The target was a PRC-barrel domain-containing protein from an Acidobacteriota bacterium.

Target sequence: MELLFGIHVREHGYRIGRFAGVEVERGTQRVRSIFVSADGDMGSHAQTRPIEAVPIDHFAGDIVLRAFTTSVDPPTGEPLLLSRATRLVRSGHQIGRLVGVEVSPDSGALTGVFGRQHWWTRRLRLDGAGLDFSIHGEVRAGASKTRAA

Starting binder sequence: RRRRRYTRYQKRRLRRQFNEFVDWLRSLARRNGDDRGLRRLFRIFARSRDRFDELVDSLPSADEDDADADAYRDDRDARVVLNFMLNALRAQ

The two are predicted to dock like this:
């Protein structure tokens, strides 16, 4: 499921704002919550909304929030914030900024990220496997991340 | 159906995209020793800013909550800005 920043978010049938960011748990790489704002940018008015890991729904291109019935487990580490401000780096080179994320609708797993250098350039997808979040404000991927046994 | 309608959010995005490209072109010219060709392109598009704003204002409007409004699509907005820029170049 592609979640692009700026798409609408609905709660109880009403559009409450635009998708501005995701909070991801480092240990599991699962989306824990989303941020919603008027313009899809992070700022002082962005609000955190919990998201059920299963299922994540959408309707007509909107994110649809479900009733909150699950308790939120304590984080196993410092959460990650991914937004339009996040820089995307591949093989040591900045290839743009984040324009969205790809999530599994059944589990909430972060399966990929989308980046673009400029709006007139090609959108690129990086696979969620092997993403490196060690540098604040960046998502890194290396072409040399092999799984040799 | 064949005509796209644009929300206020989409119209603001179009203006931002135009300005971002113009600013990038200015920076590109500077990084290349104030290249004469790149500076000429920058001036053409910078002078066209008011006409671009008029174009955006003239686009058919949609409410943010309108069920018939198009879903957000990056590639559709790109064509509006690109077509305007091509037309501005042809007018030279």
């Amino acid at each position: 499921m592609e979640l692009l920043f700026g798409i609408h978010v609905r709660e109880h049938g009403y559009r409450i704002g635009r998708f501005a960011g995701v909070e991801v748990e480092r240990g599991t790489q699962r989306v824990r919550s989303i941020f919603v704002s008027a313009d899809g940018d992070m700022g002082s008015h962005a609000q955190t909304r919990p998201i059920e890991a299963v299922p994540i729904d959408h309707f007509a291109g909107d994110i649809v929030l479900r009733a909150f019935t699950t308790s939120v487990d304590p984080p196993t580490g410092e959460p990650l914030l991914l937004s339009r401000a996040t820089r995307l780096v591949r093989s040591g080179h900045q290839i743009g900024r984040l324009v969205g994320v790809e999530v599994s609708p059944d589990s909430g797993a972060l399966t990929g990220v989308f980046g673009r250098q400029h709006w007139w350039t090609r959108r690129l997808r990086l696979d969620g496997a092997g993403l490196d979040f060690s540098i604040h404000g960046e998502v890194r991927a290396g072409a040399s991340k092999t799984r040799a046994a | 159906r064949r005509r796209r309608r644009y929300t206020r959010y989409q119209k603001r995005r179009l203006r931002r995209q135009f300005n971002e490209f113009v600013d990038w072109l200015r920076s590109l010219a500077r990084r290349n020793g104030d290249d004469r060709g790149l500076r000429r392109l920058f001036r053409i598009f910078a002078r066209s800013r008011d006409r671009f704003d008029e174009l955006v204002d003239s686009l058919p409007s949609a409410d943010e909550d309108d069920a018939d409004a198009d879903a957000y699509r990056d590639d559709r907005d790109a064509r509006v800005v690109l077509n305007f820029m091509l037309n501005a170049l042809r007018a030279q």

Every structure and outcome below was computed, and none was measured in a laboratory.

## Design 1

Glu20→Phe, Ala78→Phe and Val81→Thr changed three binder residues, in the first and third helices, that lay against target Trp119. Predicted binding was far weaker, and no reliable pose emerged. Two added rings may have crowded the tryptophan, while threonine made its surroundings more polar.

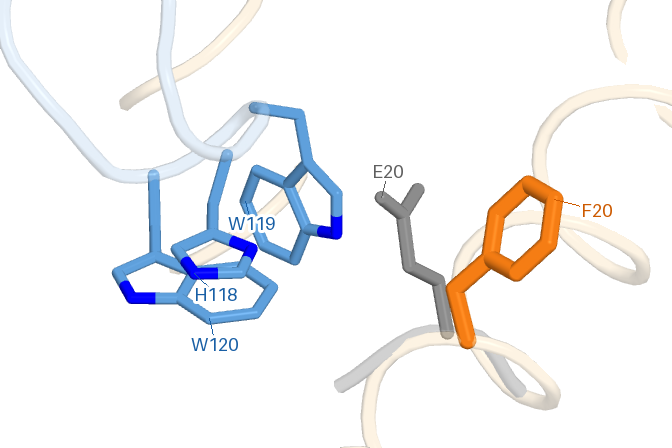
Glu20→Phe near target His118, Trp119 and Trp120, with the old side chain gray, the new one orange and target residues blue. Only one of the repeated predictions is pictured each time, with dashes for its possible hydrogen bonds; the discussion ignores those that don't recur across predictions.

## Design 2

Gln10→Asp changed a first-helix residue with no lasting target contact, and Trp24→Phe one that rested on target His118 and Trp120. Computed binding went up, and this became the parent sequence. Phe24 kept both partners, while Asp10 found none. The smaller ring may have fitted better, or the acid may have suited the arginine-rich target.

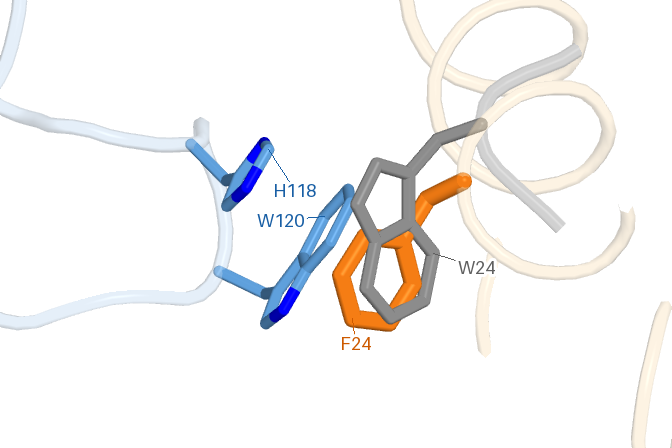
Trp24→Phe beside target His118 and Trp120.

## Design 3

Glu64→Tyr and Arg73→Tyr both fell in the binder's long loop. Glu64 had formed hydrogen bonds with target His8 and Arg15 and a salt bridge with Arg18; Arg73 had no regular partner. The design was predicted to bind worse and was dropped. Tyr64 lay against target Ala38 and Tyr73 grazed Gly6, probably poor compensation for the lost polar network.

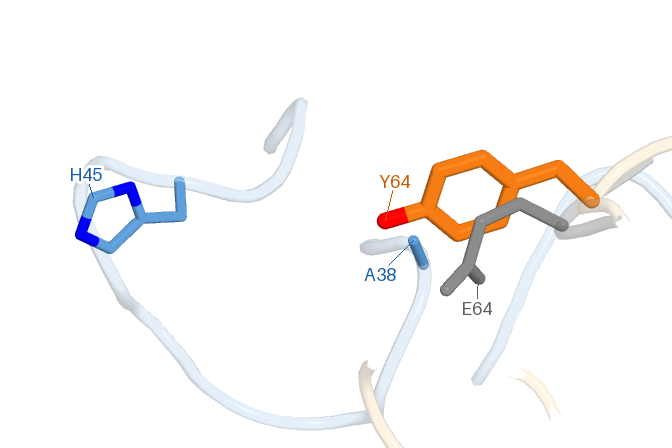
Glu64→Tyr with target Ala38 and His45.

## Design 4

Gln17→Met replaced a residue that touched target Trp119 and shared a backbone hydrogen bond with it. Tyr72→Phe altered a loop residue then without a stable contact. The pair was predicted to stabilize the complex, giving a new parent sequence. Met17 preserved both interactions, Phe72 remained unengaged, and binder Ala69 gained contact with target Ala60. Nonpolar methionine plausibly suited the tryptophan ring better than an amide, although neither change was tested alone.

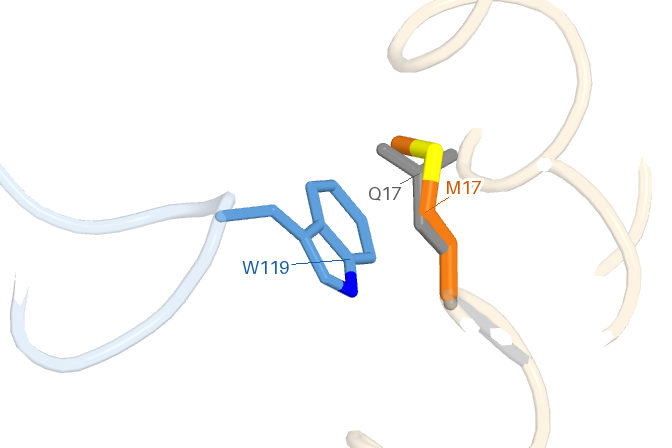
Gln17→Met beside target Trp119.

## Design 5

Ala69→Tyr enlarged a loop residue touching target Ala60 and Gly61, and Leu82→Ile reshaped one touching Trp119. Computed binding was essentially unchanged, so the parent sequence stayed. Ile82 still met the tryptophan, while Tyr69 only brushed target Phe59 and Ala60, apparently making little use of its ring.

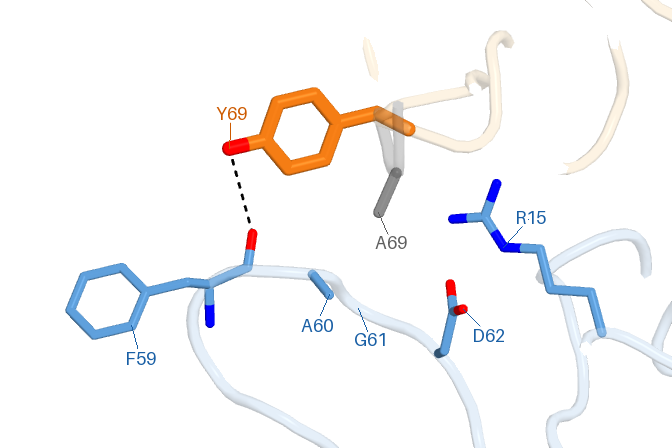
Ala69→Tyr with target Arg15 and Phe59 to Asp62.

## Design 6

Ala69→Val and Ala78→Ile put branched side chains where alanines had met target Ala60 and Gly61, and Trp119, respectively. Predicted binding was weaker, and both were discarded. Ile78 still touched Trp119, but the loop rearranged. Binder Val69 and Asp66 took over backbone hydrogen bonds to target Arg15 from Glu64 and Ala67, and Glu64 lost target His8. The added bulk may have disturbed the loop's seating.

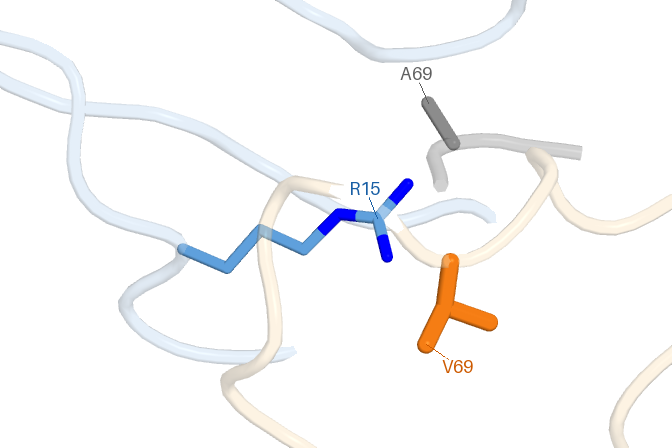
Ala69→Val near target Arg15.

## Design 7

Phe24→Leu removed the ring against target His118 and Trp120, and Arg73→Thr removed a positive charge near target Arg18. Together they were expected to hurt binding and were not kept. Leu24 reached only Trp120, and Thr73 had no consistent partner. Binder Asp10 gained a salt bridge to target Arg18 and loop contacts shuffled, but the lost ring may have mattered more.

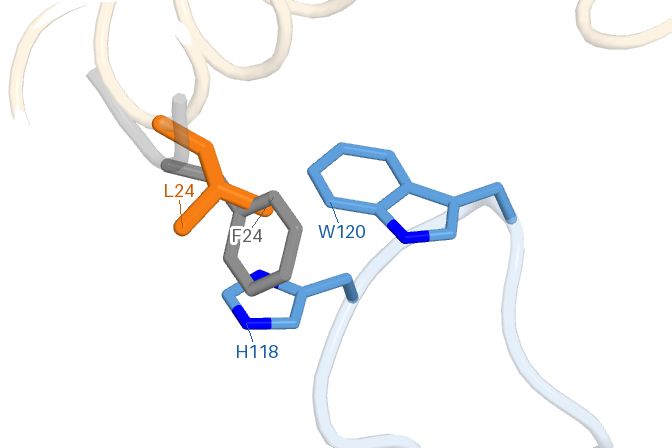
Phe24→Leu with target His118 and Trp120.

## Design 8

Tyr9→Asp replaced a first-helix residue that lay against target Arg18 and Asp39 and hydrogen-bonded to Arg84. Met17→Arg added charge beside target Trp119. Computed binding fell sharply. Arg17 kept methionine's contacts, but Asp9 held none, the binder shifted, and its Glu20 and Glu64 lost hydrogen bonds. Repulsion from target Asp39 may have contributed.

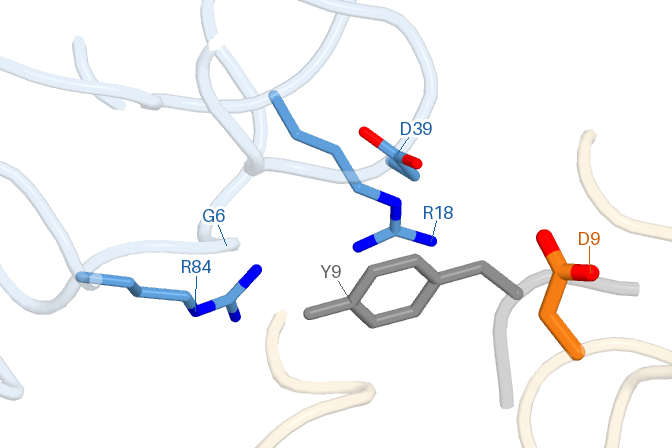
Tyr9→Asp with target Gly6, Arg18, Asp39 and Arg84.

## Design 9

Tyr9→His changed the same contact with target Arg18, Asp39 and Arg84, while Arg73→Met removed the charge near Arg18. This design was predicted to bind worse than the parent sequence. His9 still touched Arg18 and Asp39, but hydrogen-bonded to the Asp39 backbone instead of Arg84; Met73 made no lasting contact. Binder Glu64 lost its bonds to target His8 and Arg15, and Glu20 its bond to His118, perhaps outweighing a new salt bridge from Asp10.

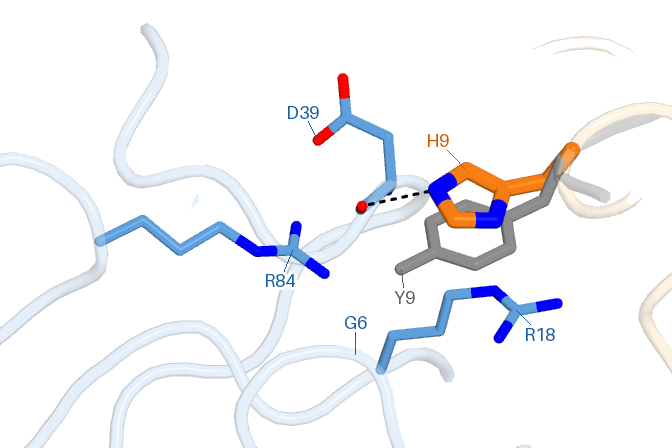
Tyr9→His with target Gly6, Arg18, Asp39 and Arg84.

## Design 10

Glu64→Ser and Asp74→Met removed binder acids paired with target Arg18 and Arg116, respectively. The changes were predicted to destabilize the complex and were abandoned. The binder moved, leaving Ser64 unattached and Met74 only skimming target Arg116 and Trp119. Neutral side chains could not replace the two salt bridges, a likely cause.

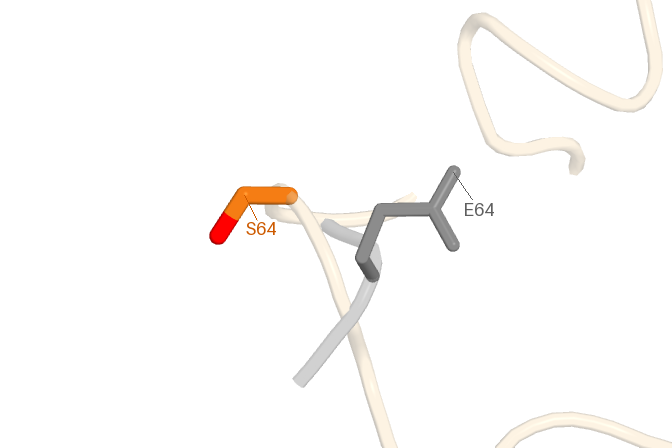
Glu64→Ser in close-up.

## Design 11

Tyr9→Val shrank the residue touching target Arg18, Asp39 and Arg84. In the loop, Ala71→Ser altered a residue without a regular partner, and Arg73→Thr again removed the charge near Arg18. Predicted binding was stronger, and all three entered the parent sequence.

In a shifted pose, Val9 retained target Arg18 and Asp39, while Ser71 touched Gly61 and hydrogen-bonded to Asp62. Thr73 stayed free, and binder Asp10 paired with target Arg18. Serine's hydroxyl may have secured the loop. Losing Arg73 was evidently no guarantee, since designs 3, 7 and 9 also lacked it.

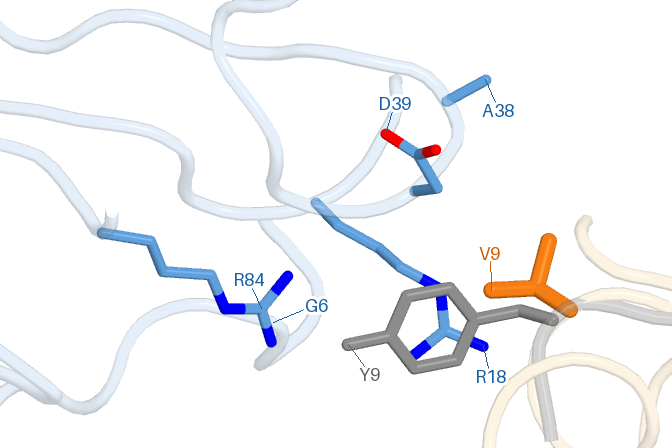
Tyr9→Val with target Gly6, Arg18, Ala38, Asp39 and Arg84.

## Design 12

Thr7→Tyr replaced a loop residue hydrogen-bonded to target Arg18. Phe21→Leu and Phe24→His changed two rings resting on target Trp120, the second also on His118. The design was predicted to bind much worse. Tyr7 had no stable partner, and binder Val9 lost its contacts. Leu21 touched target Trp119 and Trp120, and His24 kept both neighbours, but they may have covered this aromatic patch less well than phenylalanines.

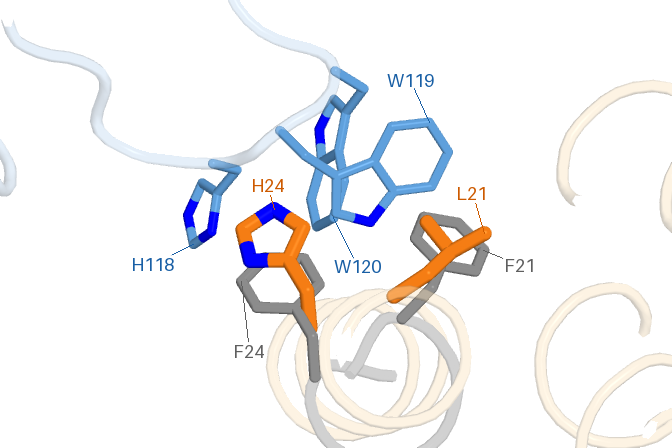
Phe24→His and Phe21→Leu with target His118, Trp119 and Trp120.

## Design 13

Thr7→Glu and Val9→Arg placed charges where the binder met target Arg18 and, at position 9, Asp39. Ala69→Tyr changed a residue now sharing a backbone hydrogen bond with target Arg15. Computed binding dropped steeply. Tyr69 kept that bond, and Glu7 engaged target His8 and Arg18, but binder Glu64 lost its salt bridge. Arg9 reached target Ala38 and Asp39 while sitting near Arg18, so repulsion and competition between the acids were plausible causes.

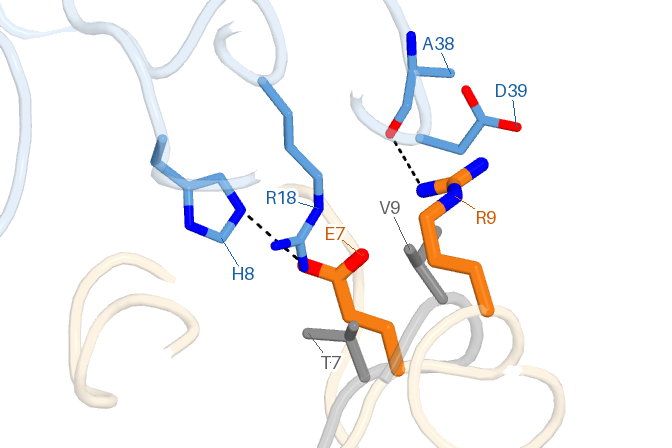
Val9→Arg and Thr7→Glu with target His8, Arg18, Ala38 and Asp39.

## Design 14

Phe24→Pro replaced the ring on target His118 and Trp120, and Glu64→Gln neutralized the acid bound to target His8 and Arg18. Predicted binding was far weaker, with no dependable pose. Proline probably distorted the first helix, and glutamine could not form a salt bridge.

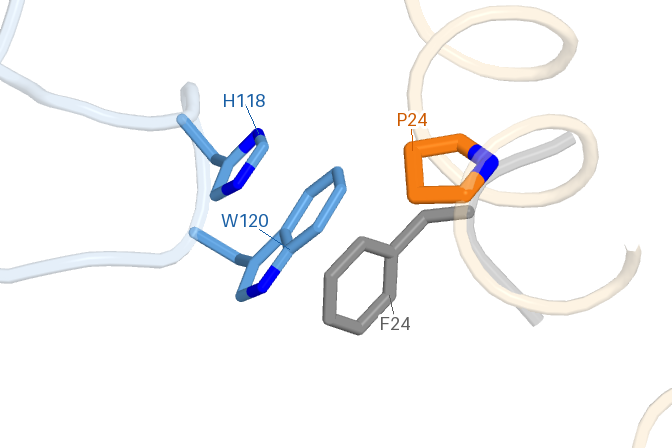
Phe24→Pro near target His118 and Trp120.

## Design 15

Val9→Ala trimmed the contact with target Arg18 and Asp39, Glu64→Gln neutralized the partner of His8 and Arg18, and Leu82→Pro altered a third-helix contact with Trp119. These changes were expected to hurt binding greatly. Ala9 retained only target Asp39, Gln64 moved to Ala38, and binder Thr7 also lost Arg18. Pro82 still touched Trp119 but may have strained its helix, compounding the losses at Arg18.

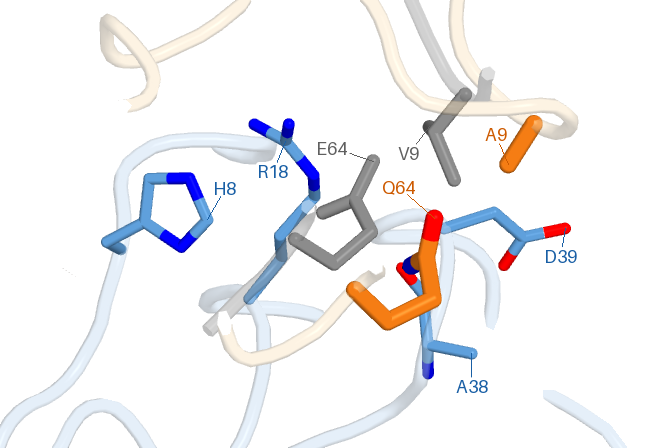
Glu64→Gln and Val9→Ala with target His8, Arg18, Ala38 and Asp39.

## What the predictions favored

Design 11 was the best overall and was predicted to bind far better than the start. It carried Tyr9→Val, Gln10→Asp, Gln17→Met, Trp24→Phe, Ala71→Ser, Tyr72→Phe and Arg73→Thr.

Final sequence: RRRRRYTRVDKRRLRRMFNEFVDFLRSLARRNGDDRGLRRLFRIFARSRDRFDELVDSLPSADEDDADADSFTDDRDARVVLNFMLNALRAQ

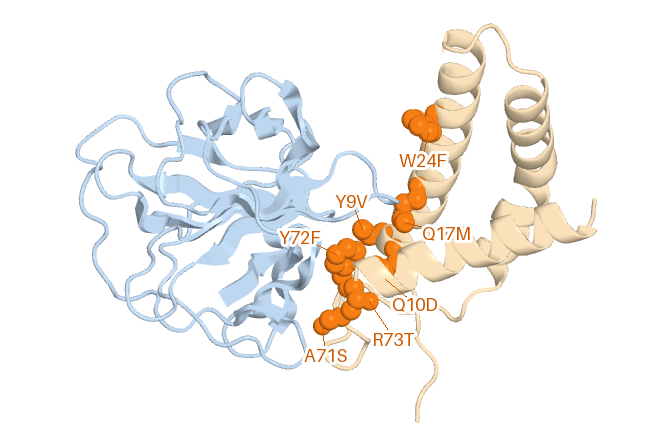
The final complex, with the target pale blue, the binder pale orange and side chains that differ from the start as orange spheres.

Because changes always came in groups, single-position preferences remained inferences. The predictions favored nonpolar cover for the target's aromatic loop: binder Met17, a small Ala78, Val81 and Leu82 around Trp119, and phenylalanines at 21 and 24 on Trp120, the latter also on His118. Isoleucine appeared tolerable at 82.

The target's arginines were best met by acids, with binder Asp10 and Glu64 at Arg18 and Asp74 at Arg116. Glu64 also held target His8, and every design replacing it had weaker predicted binding. Beside target Arg18, the predictions favored hydrogen-bonding Thr7 and compact, nonpolar Val9. The binder's long loop supplied backbone hydrogen bonds to target Arg10 and Arg15, Ser71 for Asp62, and Phe72 against Gly6 and Ile7.

The features to avoid, judging by the predictions, were charge at binder position 9, extra bulk at 78, loss of the phenyl ring at 24 or the acid at 64, and proline within either contacting helix.